Ranking minibinder variants against a Streptomyces acyl-CoA synthetase

The target was an acyl-CoA synthetase from Streptomyces: MLVLGGQVLRGYWDPAGGVVPPGADGWLATGDLGALDDDGYLTITGRKKEILVTSGGKNVAPAPLESWLRAHPLISQCLVVGDRRPYVGALLTLDAEGVAHWRRMRGGNVAPAGPPAGDEELREVLQRAVDEANRLVSRPESIRRFAILPVDFTEEAGRLTPSMKLRREAIMRDFAREIEGLYAR

The starting minibinder was: SEEEERREFLIHRILKQMQNLFADKDIKVKEEETRKQLEKASTESLMLFYLEVIAQLLGQRLTEGQIRSALAFEVDPEEAEATVRRAIEKDR

A model of the two together, with the target as the first chain:
């Protein structure tokens, strides 16, 4: 169980850095978040690093790019690809609630919009998000092309684990055509 | 109302980013219990918590551009960003 309180405000902007949760004695001190255990204290688990290598020999860590892109209000999931390819690419899925909210703010709730994947305005917003993600990495590690998928990844379709991690191999198998499209002219 | 719709969407985004953060740690978020706690917070507190979860996901403090991008669901992201900064200064 995660508890939210006034301590979140101090923790985020504290010059000493980090989040100081309510009660302070069982929560995240600096740098990490976890989930509450049965005693109300956070637990933190490690994560295996994933690296891809482009055909030009450049090592790229997908996680920073994926984490930033998933932070965008319109993006649900992001899979960075490019192992043994000439450049880094990405598959993006959309947050359906985010897209609906974004369209309402544009005054567009009168008639069904076309598929979001073909929406030019939406693609421009996502291009800006990708440009911001690319500032986290060097130019050879930058996402050069991305595809917007028509469906989200789900556990039911075998594309997420029960804890909502990407099943990368399953996704790459299921969307191989879209991935090949990133490297076609 | 507009304020209620903003809060609902913000809570949706917070839960999603928490799920992303805890998935990286193999932890499943208790969504309904967490939602009930988030519903007790002010909108300003929710905005700040949202940004903190994103900062934790990235392992760094957020730049102004990153804050603007994360708040892109607002009509005026620059005004939303300024409101967040004022709220933080006021709480100190």
């Amino acid at each position: 169980m995660l508890v939210l309180g006034g301590q979140v405000l101090r923790g985020y902007w504290d010059p000493a850095g980090g989040v100081v949760p309510p009660g302070a004695d069982g929560w995240l001190a600096t740098g990490d978040l976890g989930a509450l255990d049965d005693d109300g204290y956070l637990t933190i688990t490690g994560r295996k690093k994933e690296i891809l290598v482009t055909s030009g020999g450049k090592n790229v860590a997908p996680a920073p790019l994926e984490s930033w892109l998933r932070a965008h209000p319109l993006i649900s999931q992001c899979l960075v690809v490019g192992d043994r390819r000439p450049y880094v690419g990405a598959l993006l899925t959309l947050d359906a609630e985010g897209v609906a909210h974004w369209r309402r703010m544009r005054g567009g709730n009168v008639a069904p919009a076309g598929p979001p994947a073909g929406d030019e305005e939406l693609r421009e917003v996502l291009q800006r998000a990708v440009d911001e993600a690319n500032r986290l990495v060097s130019r050879p590690e930058s996402i050069r092309r991305f595809a917007i998928l028509p469906v989200d990844f789900t556990e039911e379709a075998g594309r997420l684990t029960p804890s909502m991690k990407l099943r990368r191999e399953a996704i790459m198998r299921d969307f191989a055509r879209e991935i090949e499209g990133l490297y076609a002219r | 109302s507009e304020e209620e719709e903003r809060r609902e969407f913000l809570i949706h985004r917070i839960l999603k980013q928490m799920q992303n953060l805890f998935a990286d740690k193999d932890i499943k978020v208790k969504e309904e219990e967490t939602r009930k706690q988030l519903e007790k917070a002010s909108t300003e507190s929710l905005m700040l918590f949202y940004l903190e979860v994103i900062a934790q996901l990235l392992g760094q403090r957020l730049t102004e551009g990153q804050i603007r991008s994360a708040l892109a669901f607002e009509v005026d992201p620059e005004e939303a960003e300024a409101t967040v900064r004022r709220a933080i200064e006021k709480d100190r």

All structures and binding effects here were predicted computationally, not measured in a laboratory.

The first mutant was R13K, in binder helix 1. The arginine had hydrogen-bonded to the target backbone at R70, H72 and I75, rested against target P73 and formed a salt bridge with target D95. The predicted verdict was detrimental, so the starting design remained the current lead. Lysine kept the salt bridge and packing but bonded to the backbone only at target P73. Charge alone probably could not replace arginine's broad, hydrogen-donating guanidinium group.

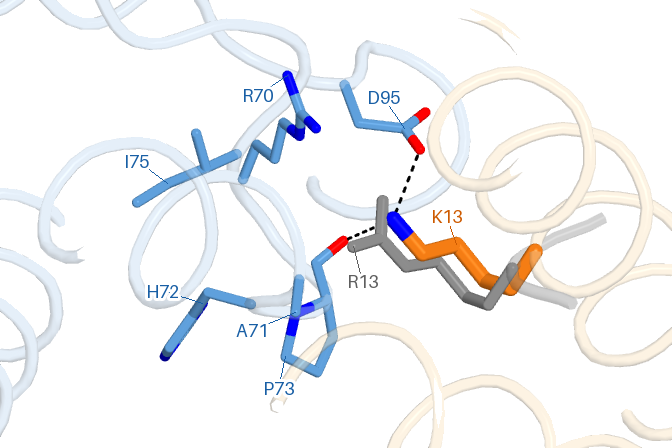
R13K with target R70, H72, P73, I75 and D95, showing the old side chain in gray, the new one in orange and target residues in blue. Throughout, dashed lines are the polar contacts of just the one model drawn; the text goes by what most predictions agree on, which may be fewer bonds.

H12N and F73Y came together. In binder helix 1, H12 had hydrogen-bonded to target D95 and E97, while in helix 4, F73 lay against target P73. Following these replacements, predicted binding was sharply reduced, and both were dropped. No reliable pose emerged. A shorter polar side chain or a hard-to-bury hydroxyl might have been responsible, but their effects could not be separated.

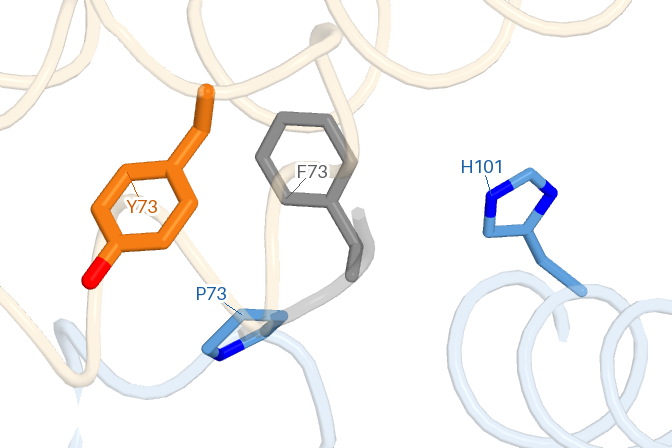
F73Y laid onto the earlier design's pose, with target P73 and H101.

Q37E changed a glutamine in binder helix 2 that had no consistent target contact. Modelled binding under Q37E was improved, and this mutant became the current lead. The glutamate met target V20, and the pose shifted to bring binder Q19 onto target M164 and binder F49 onto target W13. No new salt bridge appeared, so the benefit may have come from repositioning the binder.

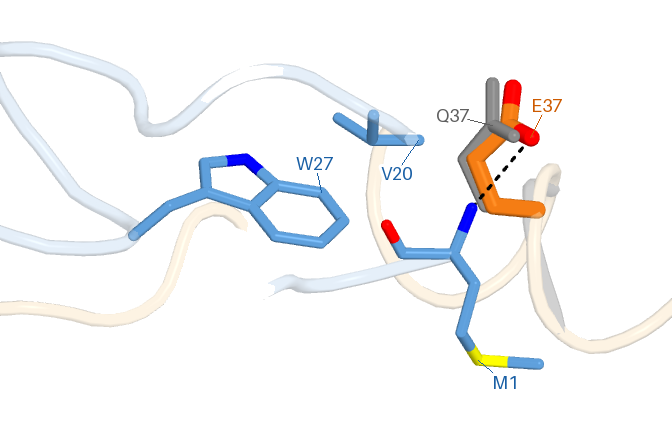
Q37E with target M1, V20 and W27, the old binder laid onto the new pose.

Q60L replaced a binder loop glutamine that had no regular partner on the target. For predicted binding, Q60L was detrimental and was set aside. Leucine only grazed target L42, while binder Y50 lost its hydrogen bond to the backbone of target A71 and binder S69 left target W68. The added hydrophobic surface apparently bought too little to offset the shift.

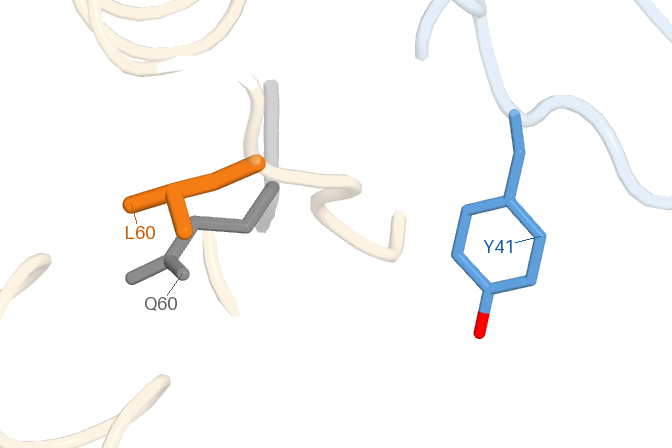
Q60L with target Y41.

Next door in the same loop, R61Y replaced an arginine that also lacked a lasting target contact. The computed verdict was inconsequential, and the current lead stood. Tyrosine settled against target L28 and A29, and binder Q56 reached target L33, but the bond from binder Y50 to target A71 disappeared. The gains and the loss may have roughly cancelled.

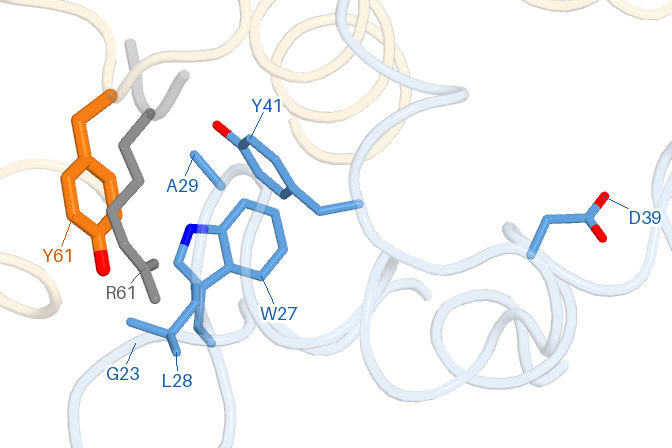
R61Y with target W27, L28, A29 and Y41.

A23L enlarged an alanine in binder helix 1 that sat against target M164 and K165. Following A23L, expected binding was reduced, so alanine stayed. Leucine retained only target M164. In the altered pose, binder E5 and D26 reached target R104 and S163, respectively, while binder S69 lost target W68. A small side chain probably fitted this target loop more closely.

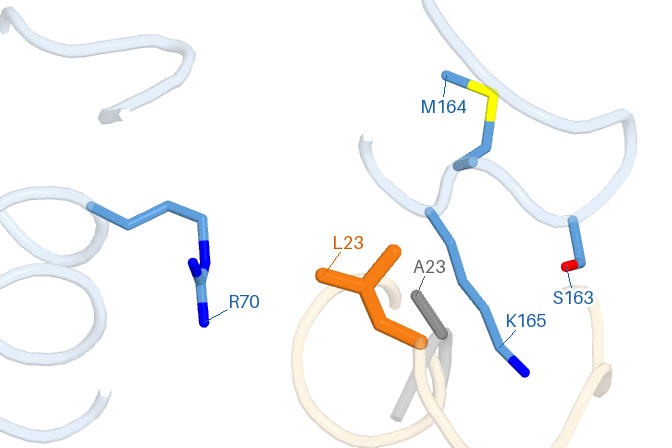
A23L with target R70, S163, M164 and K165.

A70I, in binder helix 4, replaced an alanine that only brushed target P73. Predicted binding under A70I was improved, and it joined Q37E in the current lead. Isoleucine packed against target W68. Covering that large indole ring with a branched hydrocarbon seemed to outweigh the loss of binder F9, F49 and Y50 contacts with target P73, W13 and A71, respectively.

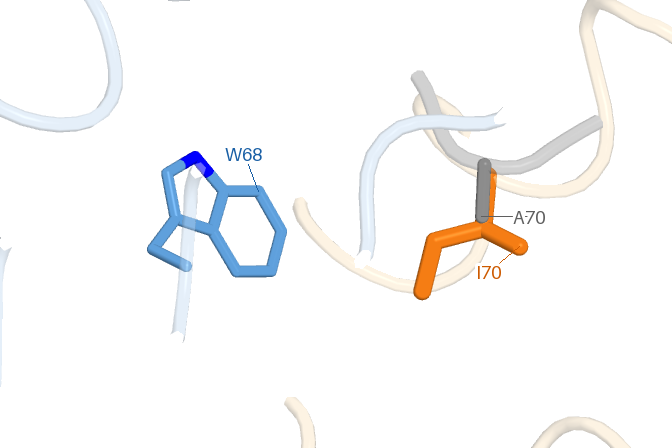
A70I with target W68.

L57A and K90A were paired. In binder helix 3, L57 had lightly touched target S67 and R70, while K90 in helix 5 had no steady partner. For modelled binding, the pair was detrimental and was not kept. Binder A57 still skimmed target S67, and A90 stayed unengaged. Binder F9 regained target P73, but binder Q19 lost a hydrogen bond to the backbone of target S163. Neither replacement could be blamed individually.

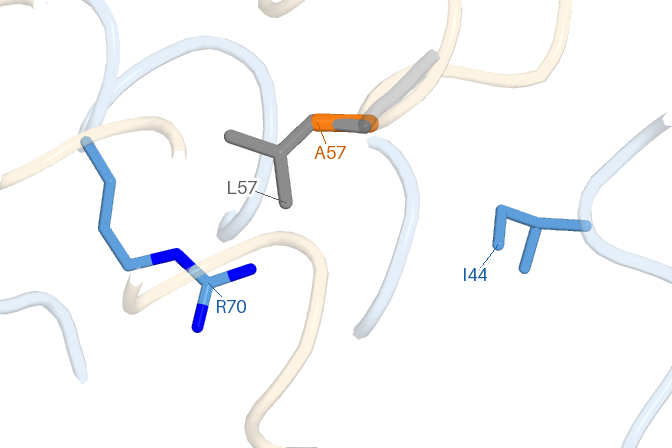
L57A with target I44 and R70.

F9H and R13Y both altered binder helix 1. F9 had rested on target G98 and H101, while R13 bonded to the target backbone at R70, A71, H72 and I75 and paired with target D95. The predicted verdict was strongly detrimental, and the mutant was discarded. The binder could not be placed with confidence. Tyrosine lacks arginine's charge and histidine is more polar than phenylalanine, so either replacement could have disrupted this patch.

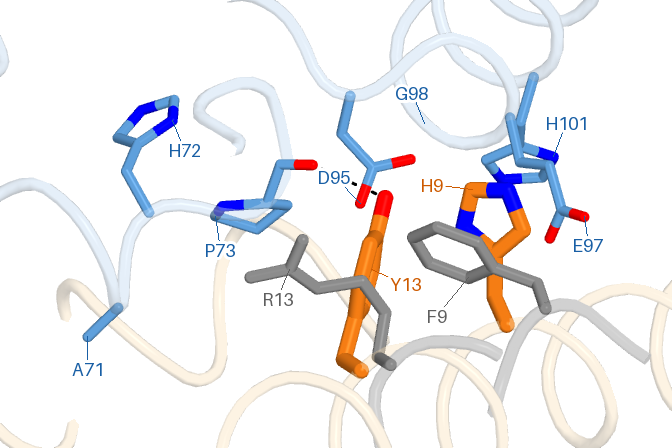
R13Y and F9H with target H72, P73, D95, G98 and H101.

Another mutant combined L57A with E74V. Binder L57 had only glancing contact with target S67 and R70, and E74 in binder helix 4 had no persistent contact. Following these replacements, computed binding was enhanced, and both entered the current lead. Binder V74 lay against target P73, and its backbone took over a hydrogen bond to target H101 from binder F73. Binder E5 gained target R104, binder F9 gained target P73 and E97, and binder A57 remained marginal. Hydrogen bonds from binder R13 to target A71 and binder Q19 to target S163 were lost. Valine against proline's nonpolar ring offered a plausible explanation, although E74V was never tested alone.

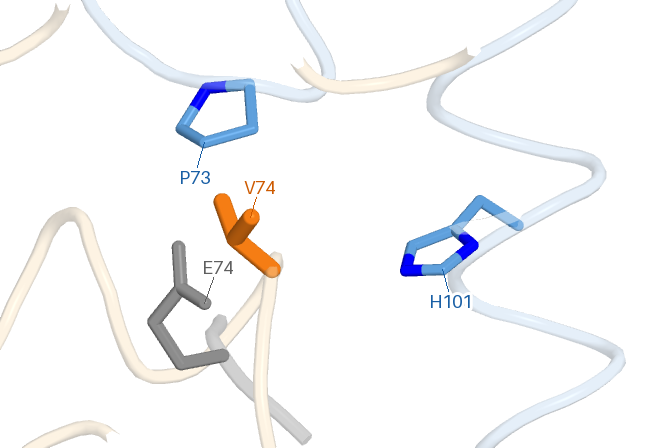
E74V with target P73 and H101.

D26N and K30R changed binder loop residues, of which D26 had just reached target S163 and K30 had no stable contact. Predicted binding under the pair was essentially preserved, and neither was adopted. Asparagine kept the faint contact, and arginine formed a salt bridge with target D32. Exposed charge pairs compete with water, which may explain why this one brought no evident gain.

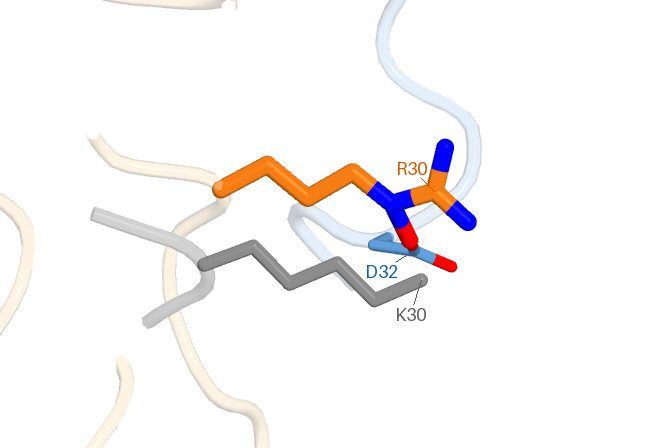
K30R with target D32.

V29N replaced a binder loop valine that did not consistently meet the target. For expected binding, V29N was detrimental, and valine was retained. Asparagine found no partner either. Binder K28 and Y50 gained hydrogen bonds to the target backbone at P162 and A71, respectively, while binder Q19 left target M164. These contacts did not clearly explain the result.

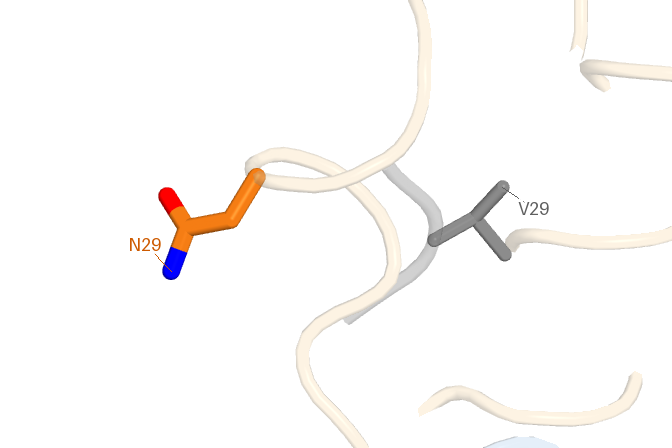
V29N, the old binder laid onto the new pose, with no target residue near enough to draw.

E5Y was tried with K25L. In binder helix 1, E5 had formed a salt bridge with target R104, while loop residue K25 grazed target T43 and T45. The modelled verdict was detrimental, leaving the current lead unchanged. Tyrosine lay against target H101 and R104, and leucine against target L33 and I44. Binder E2 took over the salt bridge, but binder S69 lost its hydrogen bond to target E132. The extra packing perhaps failed to repay the rearranged polar contacts.

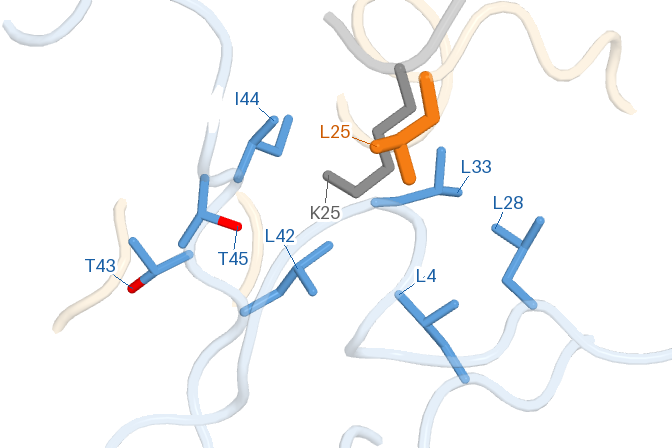
K25L with target L33, T43, I44 and T45.

M18W replaced a methionine in binder helix 1 that had no sustained target contact. Following M18W, predicted binding was about the same, so methionine stayed. Tryptophan reached target P21, and binder R13 and Q19 recovered their bonds to the target backbone at A71 and S163. The contacts alone did not explain why this brought no benefit.

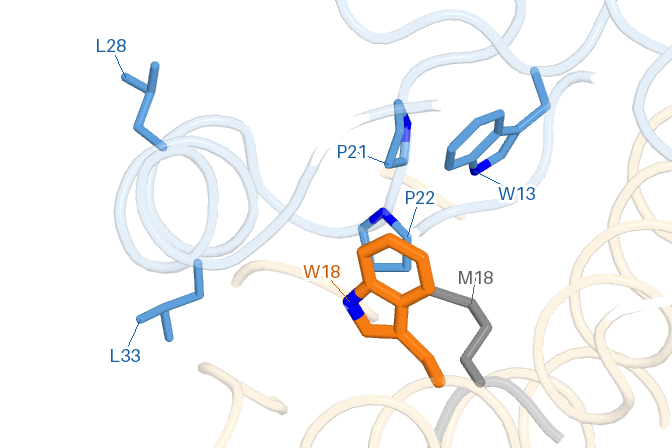
M18W with target W13, P21 and P22.

F9N removed the ring in binder helix 1 that had nestled among target P73, E97, G98 and H101. Computed binding under F9N was impaired, and phenylalanine was kept. Asparagine touched only target H101, binder V74 lost its backbone bond to that histidine, and binder Q19 left target M164. A small amide probably could not span the surface that the aromatic ring had covered.

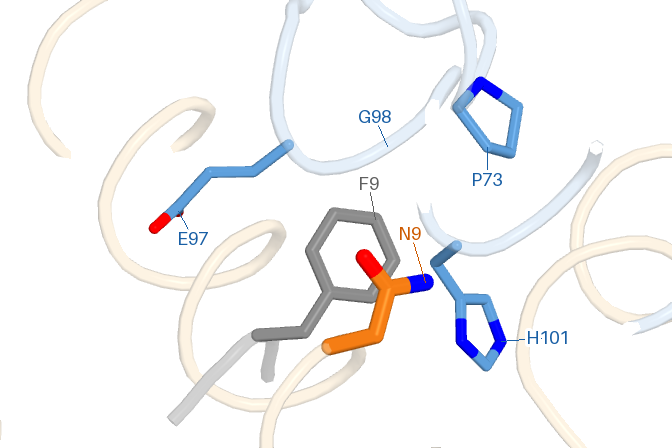
F9N with target P73, E97, G98 and H101.

K25F and I27N altered a binder loop where K25 had skimmed target T43 and T45 and I27 had leaned on target L4. For predicted binding, the combination was detrimental and was dropped. Phenylalanine found target W13, but asparagine made no lasting contact, and binder Q19 and A23 came away from target M164 and K165. Losing the isoleucine's hydrophobic contact may have mattered, as may accommodating the new ring.

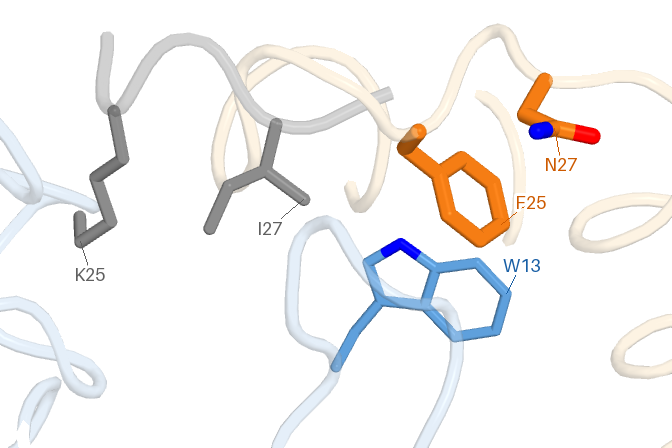
I27N and K25F with target W13, the old binder laid onto the new pose.

K90G changed the lysine in binder helix 5, which still had no regular target partner. The predicted verdict was inconsequential, and the current lead was retained. Glycine was equally unengaged, though binder R13 regained its bond to the backbone of target A71. This side chain seemed to matter little to the interface in this background.

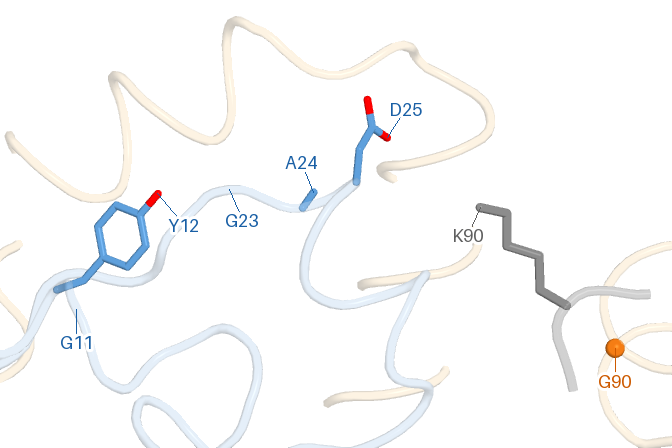
K90G with target Y12, A24 and D25.

E52V replaced a glutamate in binder helix 3 with no dependable target contact. Following E52V, modelled binding was reduced, so glutamate stayed. Valine met target L9 and the pose moved, but no lost contact accounted for the decline. Valine's modest helix propensity was one possible cause.

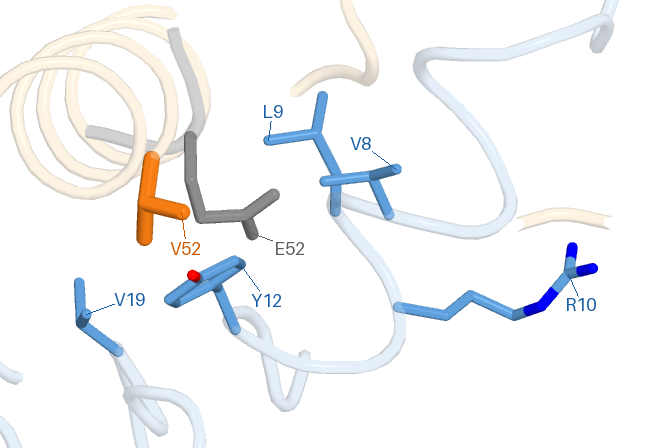
E52V with target V8, L9 and R10.

The best design overall carried Q37E, L57A, A70I and E74V. It had a confidently modelled interface and ranked far above the start in predicted binding.

Its sequence was: SEEEERREFLIHRILKQMQNLFADKDIKVKEEETRKELEKASTESLMLFYLEVIAQALGQRLTEGQIRSILAFVVDPEEAEATVRRAIEKDR

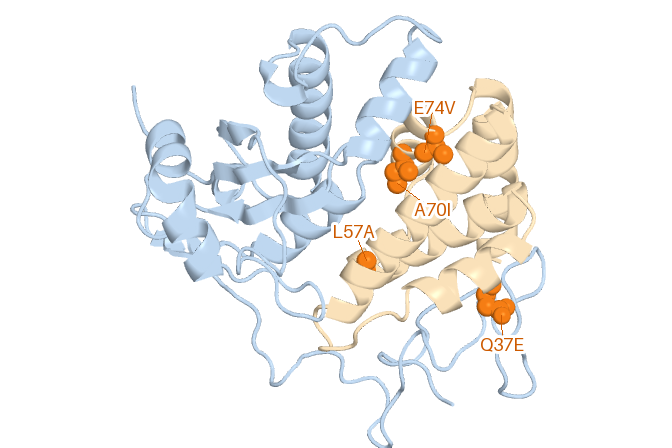
The whole final complex, with the target pale blue, the binder pale orange and the side chains that differ from the start as orange spheres.

The predictions favored a binder that held the target's P73 loop and its surroundings with helices 1 and 4. On binder helix 1, that meant an aromatic ring at position 9 against target G98 and H101, arginine at 13 for the loop backbone and target D95, and a small residue at 23 beside target K165. Binder E5, H12 and K16 supplied polar contacts to target R104, E97 and S76, respectively, though none was tested alone. Binder helix 4 did best with hydrophobic side chains: isoleucine at 70 on target W68 and, on evidence from paired replacements only, phenylalanine at 73 and valine at 74 around target P73. Glutamate at binder position 37 was also favored, perhaps indirectly.

The predictions argued against trading binder R13 even for lysine, putting asparagine at binder positions 9 or 29, or enlarging binder A23 to leucine. They also gave no reward for new hydrophobic contacts from binder positions 18, 52, 60 and 61, or from 25 in the pairs tried. Added nonpolar surface fared best where it met target W68 and P73, beside contacts the binder already made.